The target was a PLD phosphodiesterase domain-containing protein from Halobacteria.

Target sequence: MTRAFTLPSNELAYFIGYTLIHADRVVLVSPWLSDVELRFPVNDQTSSRELLLSEAVAELTDTSITFLINGNEDHNDYIKSRVERNAKVIDVSDLHAKAVITDDWIYAGSANITRRGLLVNRELCKVVTNAHSDVNTYVKEELDIDL

Starting binder sequence: DLRKSILLFLKNKKFRKEFKKFSKEALKKLKEFFENGPDDEEEKKKLIKFIEKVYEKLYKFVAKNGGNDPALKAAKALIEALIKFISAILDNFQ

Predicted complex (target, then binder):
Amino acid sequence: MTRAFTLPSNELAYFIGYTLIHADRVVLVSPWLSDVELRFPVNDQTSSRELLLSEAVAELTDTSITFLINGNEDHNDYIKSRVERNAKVIDVSDLHAKAVITDDWIYAGSANITRRGLLVNRELCKVVTNAHSDVNTYVKEELDIDL
Amino acid sequence: DLRKSILLFLKNKKFRKEFKKFSKEALKKLKEFFENGPDDEEEKKKLIKFIEKVYEKLYKFVAKNGGNDPALKAAKALIEALIKFISAILDNFQ
């Protein structure tokens, strides 16, 4: 039986940051994508800013990271240019799904990986266990995309 | 600067490998707890004790191998991220 829990939308940035550090393979599905601030527990009140998504991707060289984005518009060009050195970016013209997919855990919901999706909008964010054998199988079976 | 400490930790393959190893152990237990049901008080106690062991092991590993303040701050932040993730699941479990 696949079980789910509701992730408060203001914790999605935290979930993304954690999965990037923890997982060996991550697929991030977001039709609209920006260079968001990831949340790691920051206990030092004198810290400047949170770590940017592009900064984390640049350092995670032994993690397989893939972004699925909607390439029909130019608003993803900035983040694409920032991450493509160390991550695969795939344009999917009819993409509307929002997900973060690992071998063990799946976020699926309404929030894009943008400041608005993480901080501004009311969003529904669900986390489930991955019932498929791995990330690529999930993406093939649930999104009909061959990675 | 904690941001810089996290970046330095991410560059250190040895520390990152150990973090992934221990966090996978914790998440495997959490997944088993989640799939088997939340109403077993003994399973909750076992999960809490296991999380405490993961936290202790990761901190000791960093102290033994890194030794300097930025590496320990980064390790502590990443361990707290693991604990917060587990806590969010436990707080929102249905």
């Amino acid at each position: 039986m696949t079980r789910a829990f509701t992730l408060p939308s203001n914790e999605l940035a935290y979930f993304i940051g954690y999965t990037l550090i923890h997982a060996d393979r991550v697929v991030l599905v977001s039709p609209w994508l920006s260079d968001v601030e990831l949340r790691f527990p920051v206990n030092d009140q004198t810290s400047s800013r949170e770590l940017l998504l592009s900064e984390a991707v640049a350092e995670l060289t032994d993690t397989s990271i893939t972004f699925l984005i909607n390439g029909n518009e130019d608003h993803n060009d900035y983040i694409k240019s920032r991450v493509e050195r160390n991550a695969k970016v795939i344009d999917v013209s009819d993409l509307h799904a929002k997900a973060v997919i690992t071998d063990d855990w799946i976020y699926a919901g309404s929030a894009n990986i943008t400041r608005r999706g993480l901080l501004v909008n009311r969003e529904l964010c669900k986390v489930v266990t991955n019932a498929h054998s791995d990330v690529n199988t999930y993406v093939k079976e649930e999104l009909d995309i061959d990675l | 600067d904690l941001r810089k400490s996290i970046l330095l930790f991410l560059k250190n393959k040895k520390f990152r490998k150990e973090f992934k190893k221990f966090s996978k152990e914790a998440l495997k237990k959490l997944k088993e707890f989640f799939e088997n049901g939340p109403d077993d008080e003994e399973e909750k106690k076992k999960l809490i004790k296991f999380i405490e062991k993961v936290y202790e092991k990761l901190y000791k590993f960093v102290a033994k191998n890194g030794g300097n303040d930025p590496a320990l701050k980064a390790a502590k932040a990443l361990i707290e991220a693991l604990i917060k993730f587990i806590s969010a699941i436990l707080d929102n479990f249905q």

All structures and outcomes here were computed, and none was measured in an assay.

## Round 1: positions 7, 34 and 84

The binder edits were Leu7Phe, Phe34Lys and Lys84Leu. Leu7 had touched target Leu51 and Glu59, Phe34 target Arg3, Ala4, Phe5 and Thr129, and Lys84 target Tyr14 and Pro41. Per the model, these edits probably lowered affinity sharply. No reliable complex emerged. Replacing an aromatic ring with a positive charge near target Arg3 may have contributed.

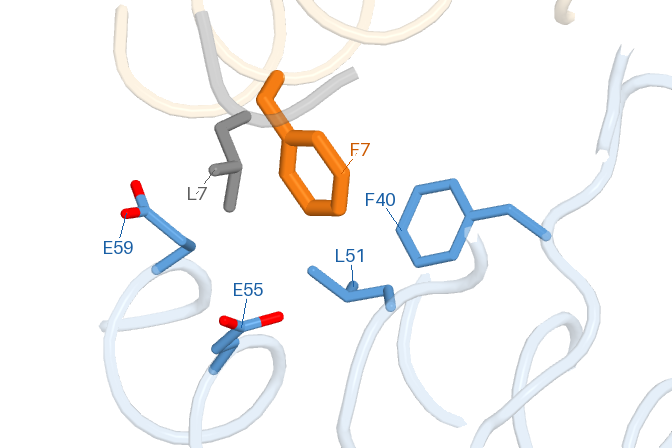
Leu7Phe beside target Leu51, Glu55 and Glu59, with the old side chain gray, the new one orange and target residues blue. In every panel, a dashed line is a polar contact in that particular model; a bond that most other predictions lack is treated as absent in the text.

## Round 2: positions 19, 34 and 85

Phe19Trp, Phe34Gln and Phe85Tyr changed three binder phenylalanines. Phe19 had lain against target Tyr18 and Ile21, Phe34 against the strand around target Phe5, and Phe85 against target Phe15 and Tyr18. The predicted outcome for target engagement was a large loss. The binder could not be placed with confidence, perhaps because these sites resisted extra bulk or polarity.

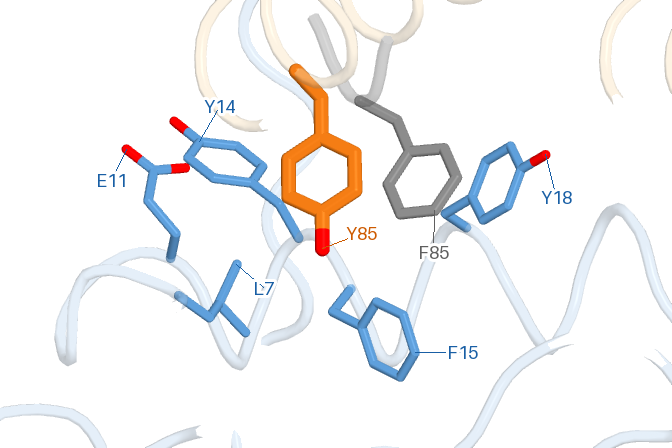
Phe85Tyr with target Tyr14, Phe15 and Tyr18.

## Round 3: positions 80 and 89

Glu80Arg altered a binder residue that touched target Pro41 and hydrogen-bonded to target Asn43, while Ile89Glu altered one resting on target Phe5 and Trp105. Following these edits, the modelled complex showed severely impaired binding. Its arrangement was uncertain, but burying a carboxylate against aromatic rings would probably be costly.

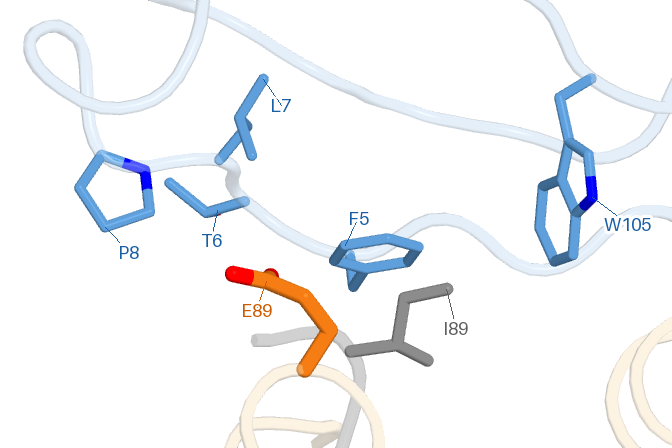
Ile89Glu with target Phe5 and Trp105.

## Round 4: positions 19 and 82

Phe19Leu and Leu82Ser shrank two binder residues that contacted target Tyr18, with Phe19 also reaching target Ile21. Introducing them raised predicted affinity, and this design became the baseline. Leu19 met target Ile21 and His22, while Ser82 kept the Tyr18 contact and hydrogen-bonded to His22. Reduced crowding and the new bond may both have helped.

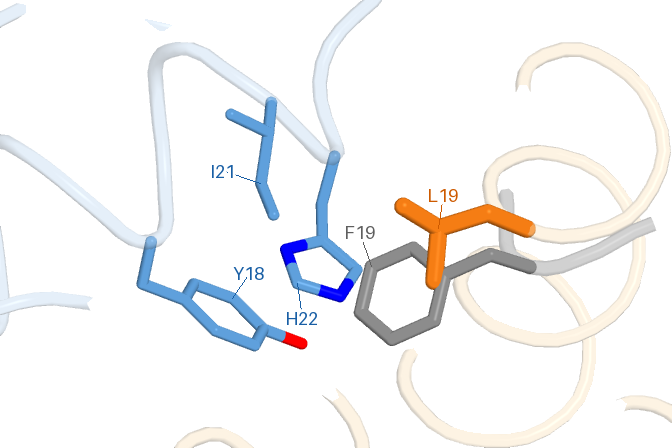
Phe19Leu with target Tyr18, Ile21 and His22.

## Round 5: positions 6 and 27

The binder next received Ile6Leu and Leu27Ile. In the baseline, Ile6 had no consistent target contact, and Leu27 touched target Tyr18 and Trp105. With these edits adopted, the target was predicted to be held more tightly, and both were carried forward. Leu6 reached target Phe40, Ile27 moved to target Asp104, and binder Lys11 gained a salt bridge to target Glu59. Since the edits changed only side-chain branching, better shape matching was the likely reason.

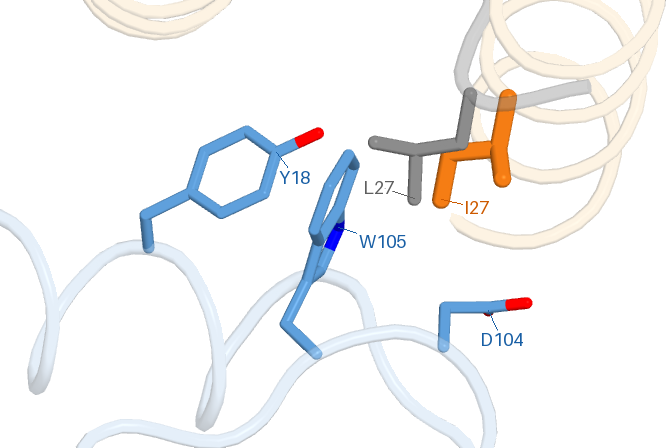
Leu27Ile with target Tyr18, Asp104 and Trp105.

## Round 6: positions 6, 30 and 85

Leu6Val, Leu30Arg and Phe85Tyr were combined. Binder Leu6 had contacted target Phe40, Leu30 target Trp105, and Phe85 a cluster of target Tyr14, Phe15, Tyr18 and Trp105. The model indicated that affinity probably fell steeply, and it gave no dependable complex. A shortened side chain, a new charge or a buried hydroxyl could each have disrupted nonpolar packing.

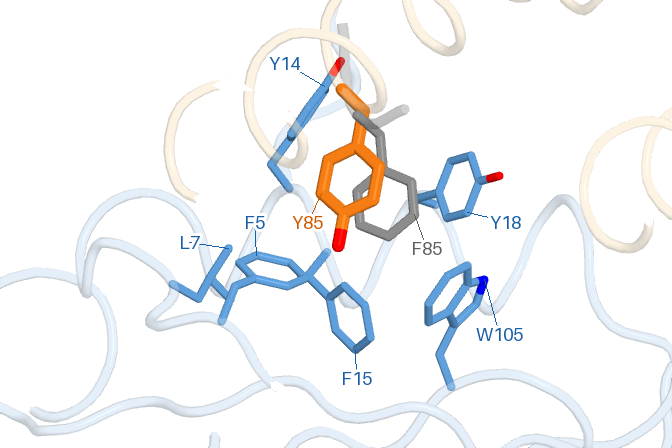
Phe85Tyr with target Tyr14, Phe15, Tyr18 and Trp105.

## Round 7: positions 11, 89 and 92

The edits were Lys11Glu, Ile89Met and Asn92Lys. Binder Lys11 had paired with target Glu59, while Ile89 and Asn92 touched target Phe5, and Ile89 also target Trp105. The computed outcome for engagement was a loss. Met89 retained its partners and Lys92 shifted to target Pro8. Binder Glu11 now sat near target Glu59, making charge repulsion a plausible cause.

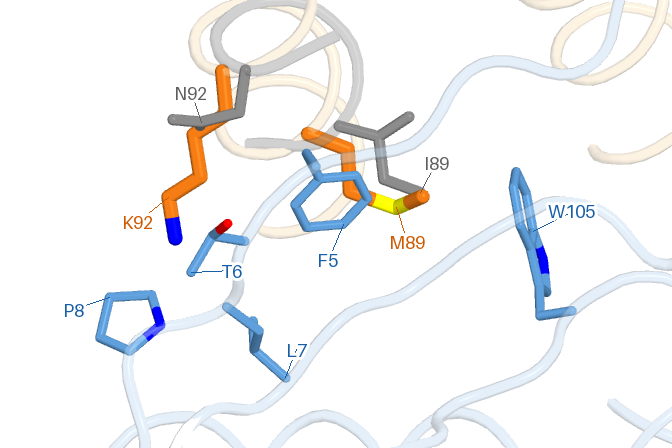
Asn92Lys and Ile89Met with target Phe5, Pro8 and Trp105.

## Round 8: positions 85 and 93

Phe85Arg replaced the binder ring in the target's aromatic cluster, and Phe93Leu replaced one covering target Arg3, Ala4, Phe5 and Thr129. Afterwards, the complex showed greatly impaired predicted binding. Arg85 formed a salt bridge with target Glu11 and still touched target Tyr14, but left the rest of the cluster, while Leu93 only grazed the strand. The new ion pair apparently could not replace the lost packing.

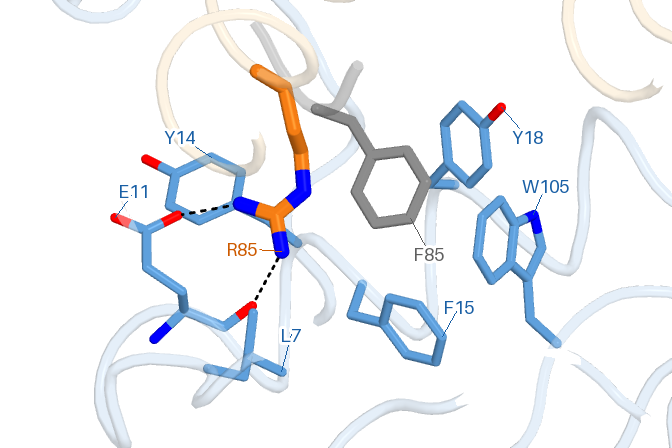
Phe85Arg with target Glu11, Tyr14, Phe15, Tyr18 and Trp105.

## Round 9: positions 20 and 34

Lys20Tyr and Phe34Thr followed. Binder Lys20 had hydrogen-bonded to target Thr63 and the backbone of target Asp62, and Phe34 had engaged target Arg3. Introducing the pair lowered modelled affinity. Tyr20 lay along target His22, Ala23 and Asp24, hydrogen-bonding to the last, but Thr34 scarcely reached Arg3 and binder Arg16 lost its salt bridge to Asp62. Weaker pairing with this acidic region may have contributed.

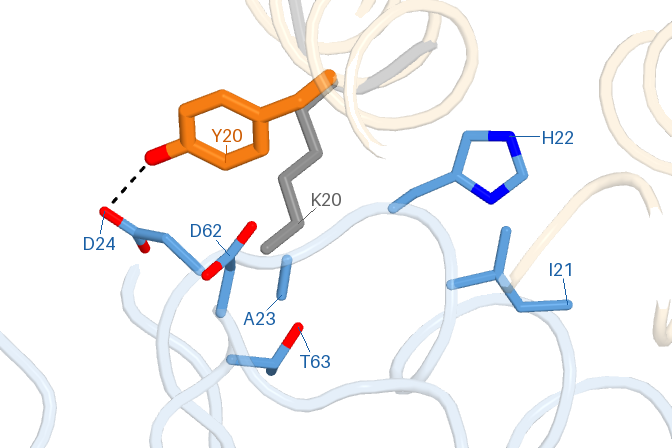
Lys20Tyr with target His22, Asp24, Asp62 and Thr63.

## Round 10: positions 2, 55 and 94

The edits were Leu2His, Tyr55Ile and Gln94Arg. Binder Leu2 had brushed target Ser48, Tyr55 had contacted target His22, and Gln94 had made a backbone hydrogen bond to target Arg3. With these changes, the target was expected to be held far more weakly. No trustworthy complex was obtained, and the modest original contacts did not explain so large a drop.

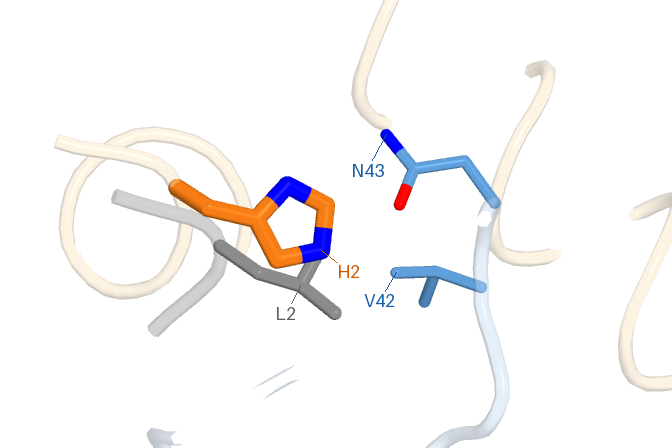
Leu2His with target Val42 and Asn43.

## Round 11: positions 1 and 20

Asp1Leu changed a binder residue hydrogen-bonded to target Ser48, and Lys20Gln changed the lysine bonded to target Asp62 and Thr63. Per the model, they probably reduced affinity. Leu1 found no lasting partner, and Gln20 bonded to the backbone of target Ala23 instead. As in round 9, removing a positive charge near target aspartates may have mattered.

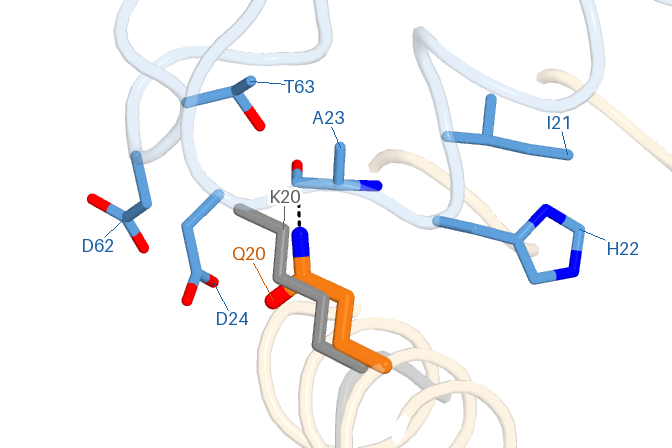
Lys20Gln with target Ala23, Asp24, Asp62 and Thr63.

## Round 12: positions 23, 27 and 55

Ser23Tyr, Ile27Met and Tyr55Phe came together. Binder Ser23 had hydrogen-bonded to target His22, which Tyr55 also touched, and Ile27 had contacted target Asp104. The predicted result was a loss of engagement. Tyr23 lay against target Tyr18 and His22 without the hydrogen bond, Met27 moved to target Trp105, and Phe55 made no regular contact. This suggested that a small polar partner suited His22 better than added bulk.

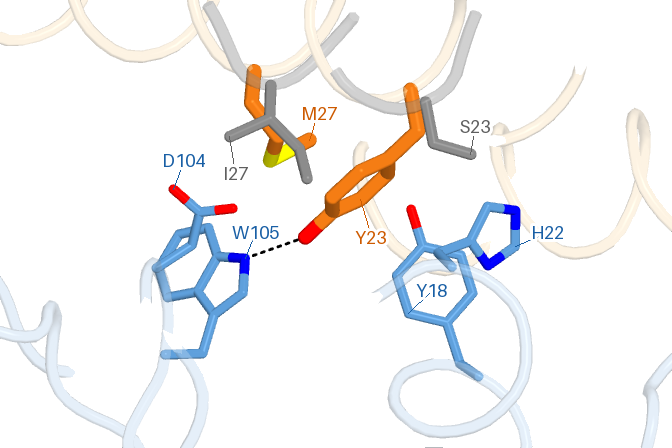
Ser23Tyr and Ile27Met with target Tyr18, His22, Asp104 and Trp105.

## Round 13: positions 35, 77 and 80

The edits were Glu35Asp, Ala77Ile and Glu80Leu. Binder Glu35 had no stable target contact, and Ala77 and Glu80 only skimmed target Val42. Following these edits, the complex showed improved predicted binding and became the baseline. Ile77 packed against target Phe40 and Val42, Leu80 lightly touched target Pro41 and Val42, and Asp35 stayed uninvolved. Fuller coverage of this hydrophobic loop was the likely benefit, although no edit was tested alone.

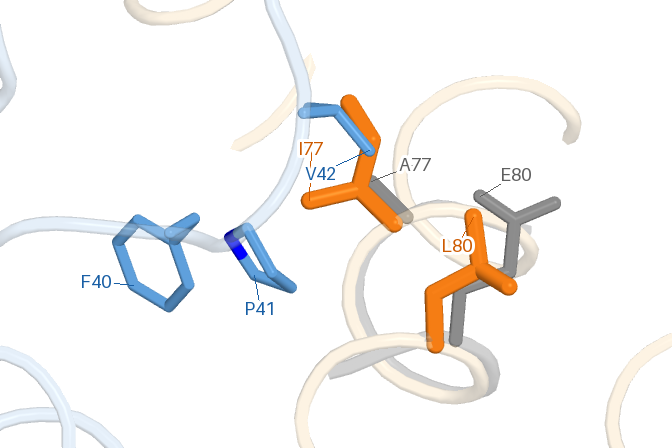
Ala77Ile and Glu80Leu with target Phe40, Pro41 and Val42.

## Round 14: positions 7 and 17

Leu7Gln replaced a binder residue resting on target Leu51, and Lys17Ala one at the fringe of target Asp62. Introducing them lowered computed affinity. Gln7 still touched Leu51, while Ala17 made no consistent contact. A polar amide probably matched leucine less well, and losing a positive charge near Asp62 may have added to the cost.

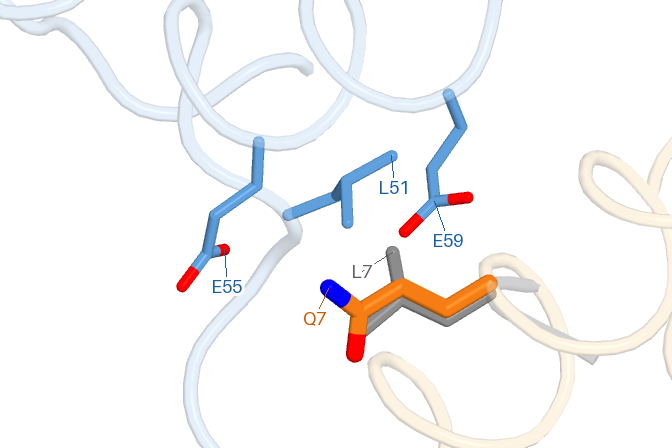
Leu7Gln with target Leu51, Glu55 and Glu59.

## Round 15: positions 55, 77 and 93

Tyr55Gln, Ile77Trp and Phe93Glu were combined. Binder Tyr55 had grazed target Tyr18 and His22, Ile77 had covered target Phe40 and Val42, and Phe93 had lain against target Arg3. With these edits, the model expected the target to be held much more weakly. Gln55 lost contact, Trp77 kept only Val42, and Glu93 hardly touched Arg3 despite its opposite charge. Poorer packing at both the loop and the strand probably contributed.

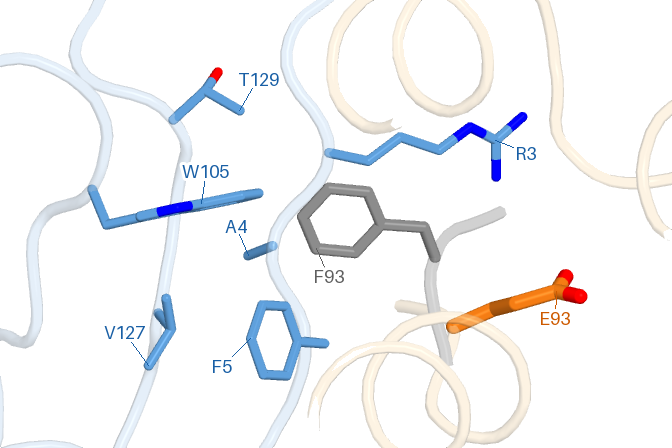
Phe93Glu with target Arg3, Ala4, Phe5 and Thr129.

## Round 16: positions 19, 73 and 78

The edits were Leu19Glu, Lys73Pro and Leu78Phe. Binder Leu19 had touched target Ile21 and His22, Lys73 had paired with target Asp44, and Leu78 had contacted target Ile21 and Phe40. The model suggested a steep fall in affinity and left the binder's position unresolved. A buried charge, a helix-distorting proline and an oversized ring were all possible causes.

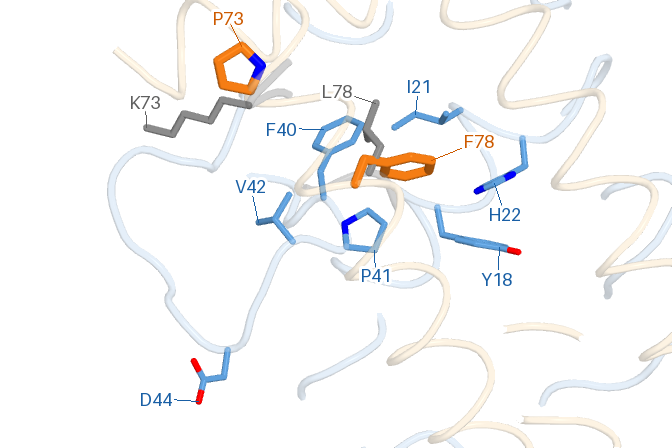
Leu78Phe and Lys73Pro with target Ile21, Phe40 and Asp44.

## Round 17: positions 19 and 89

Leu19Tyr and Ile89Leu altered the binder's contacts with target Ile21 and His22 and with target Phe5 and Trp105, respectively. The modelled outcome for engagement was a large loss. Both residues kept their partners and Tyr19 added a hydrogen bond to His22, so the local contacts offered no clear explanation. Crowding by a ring at position 19 would be consistent with rounds 2 and 4.

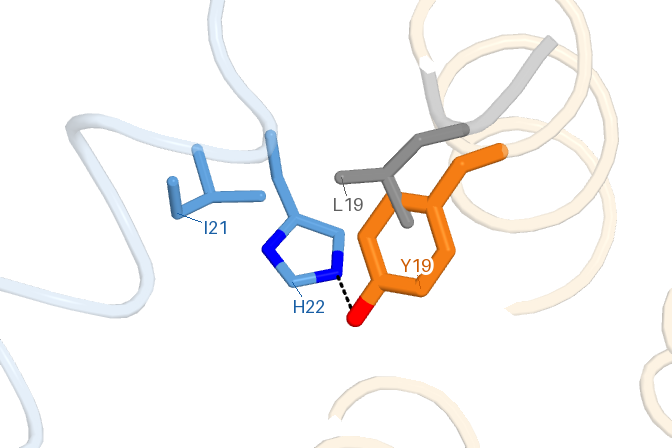
Leu19Tyr with target Ile21 and His22.

## Round 18: positions 10, 81 and 88

The edits were Leu10Ile, Ala81Ser and Ala88Met. Binder Leu10 had touched target Ile21 and Glu59, Ala81 had touched target Pro41, and Ala88 had no steady partner. Following these edits, the complex showed improved predicted binding, and all were kept. Ile10 retained its contacts, Ser81 made a backbone hydrogen bond to target Tyr14, and Met88 reached target Phe5 and Leu7. The added packing and bond may have outweighed the loss of binder Lys11's salt bridge.

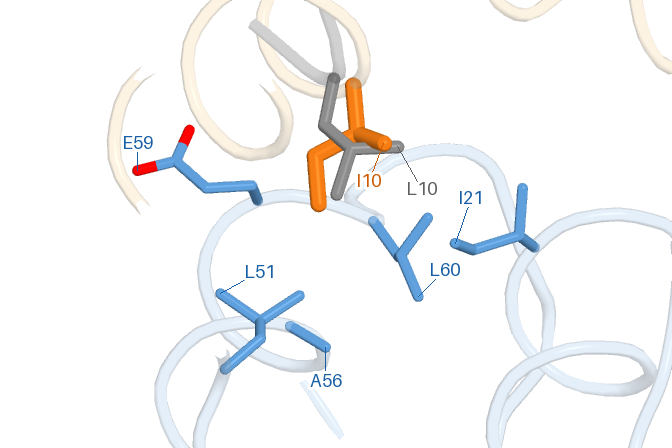
Leu10Ile with target Ile21, Glu59 and Leu60.

## Best design and target preferences

The best design combined the edits of rounds 4, 5, 13 and 18. It had a confidently modelled interface and was predicted to bind far better than the starting binder.

Final binder sequence: DLRKSLLLFIKNKKFRKELKKFSKEAIKKLKEFFDNGPDDEEEKKKLIKFIEKVYEKLYKFVAKNGGNDPALKAAKILILSSIKFISMILDNFQ

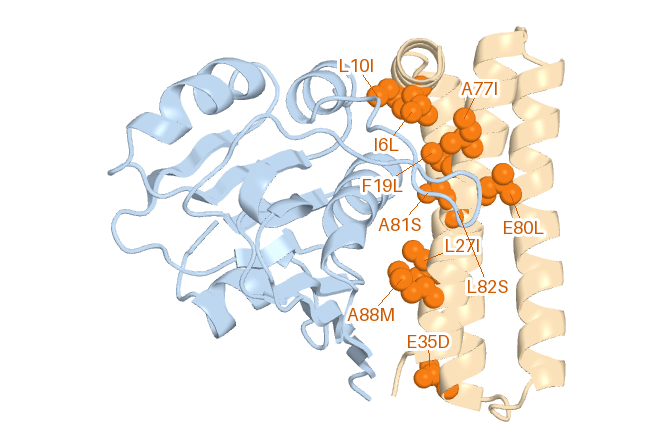
The final complex, with the target pale blue, the binder pale orange and side chains differing from the start as orange spheres.

Because edits always came in groups, preferences at single positions remained inferences. The predictions favored a nonpolar core, with binder Phe85 among target Tyr14, Phe15, Tyr18 and Trp105. Binder Leu30, Met88, Ile89, Phe34 and Phe93 extended this across Trp105 and the region from target Arg3 to Leu7. Medium-sized aliphatic side chains were favored at binder positions 6, 7, 10, 19, 77 and 78, facing target Ile21, Phe40, Val42 and Leu51.

Among polar contacts, the predictions favored small hydrogen-bonding partners for target His22, supplied by binder Ser23 and Ser82. They also favored positive charges along the acidic rim, where binder Arg3, Arg16, Lys20, Lys24 and Lys31 paired with target Glu55, Asp62, Asp24 and Asp104.

The predictions disfavored designs that put charges into the nonpolar core, placed an acid beside target Glu59, replaced binder Phe34, Phe85, Phe93 or Lys20, or introduced large rings at binder positions 19, 23, 77 or 78.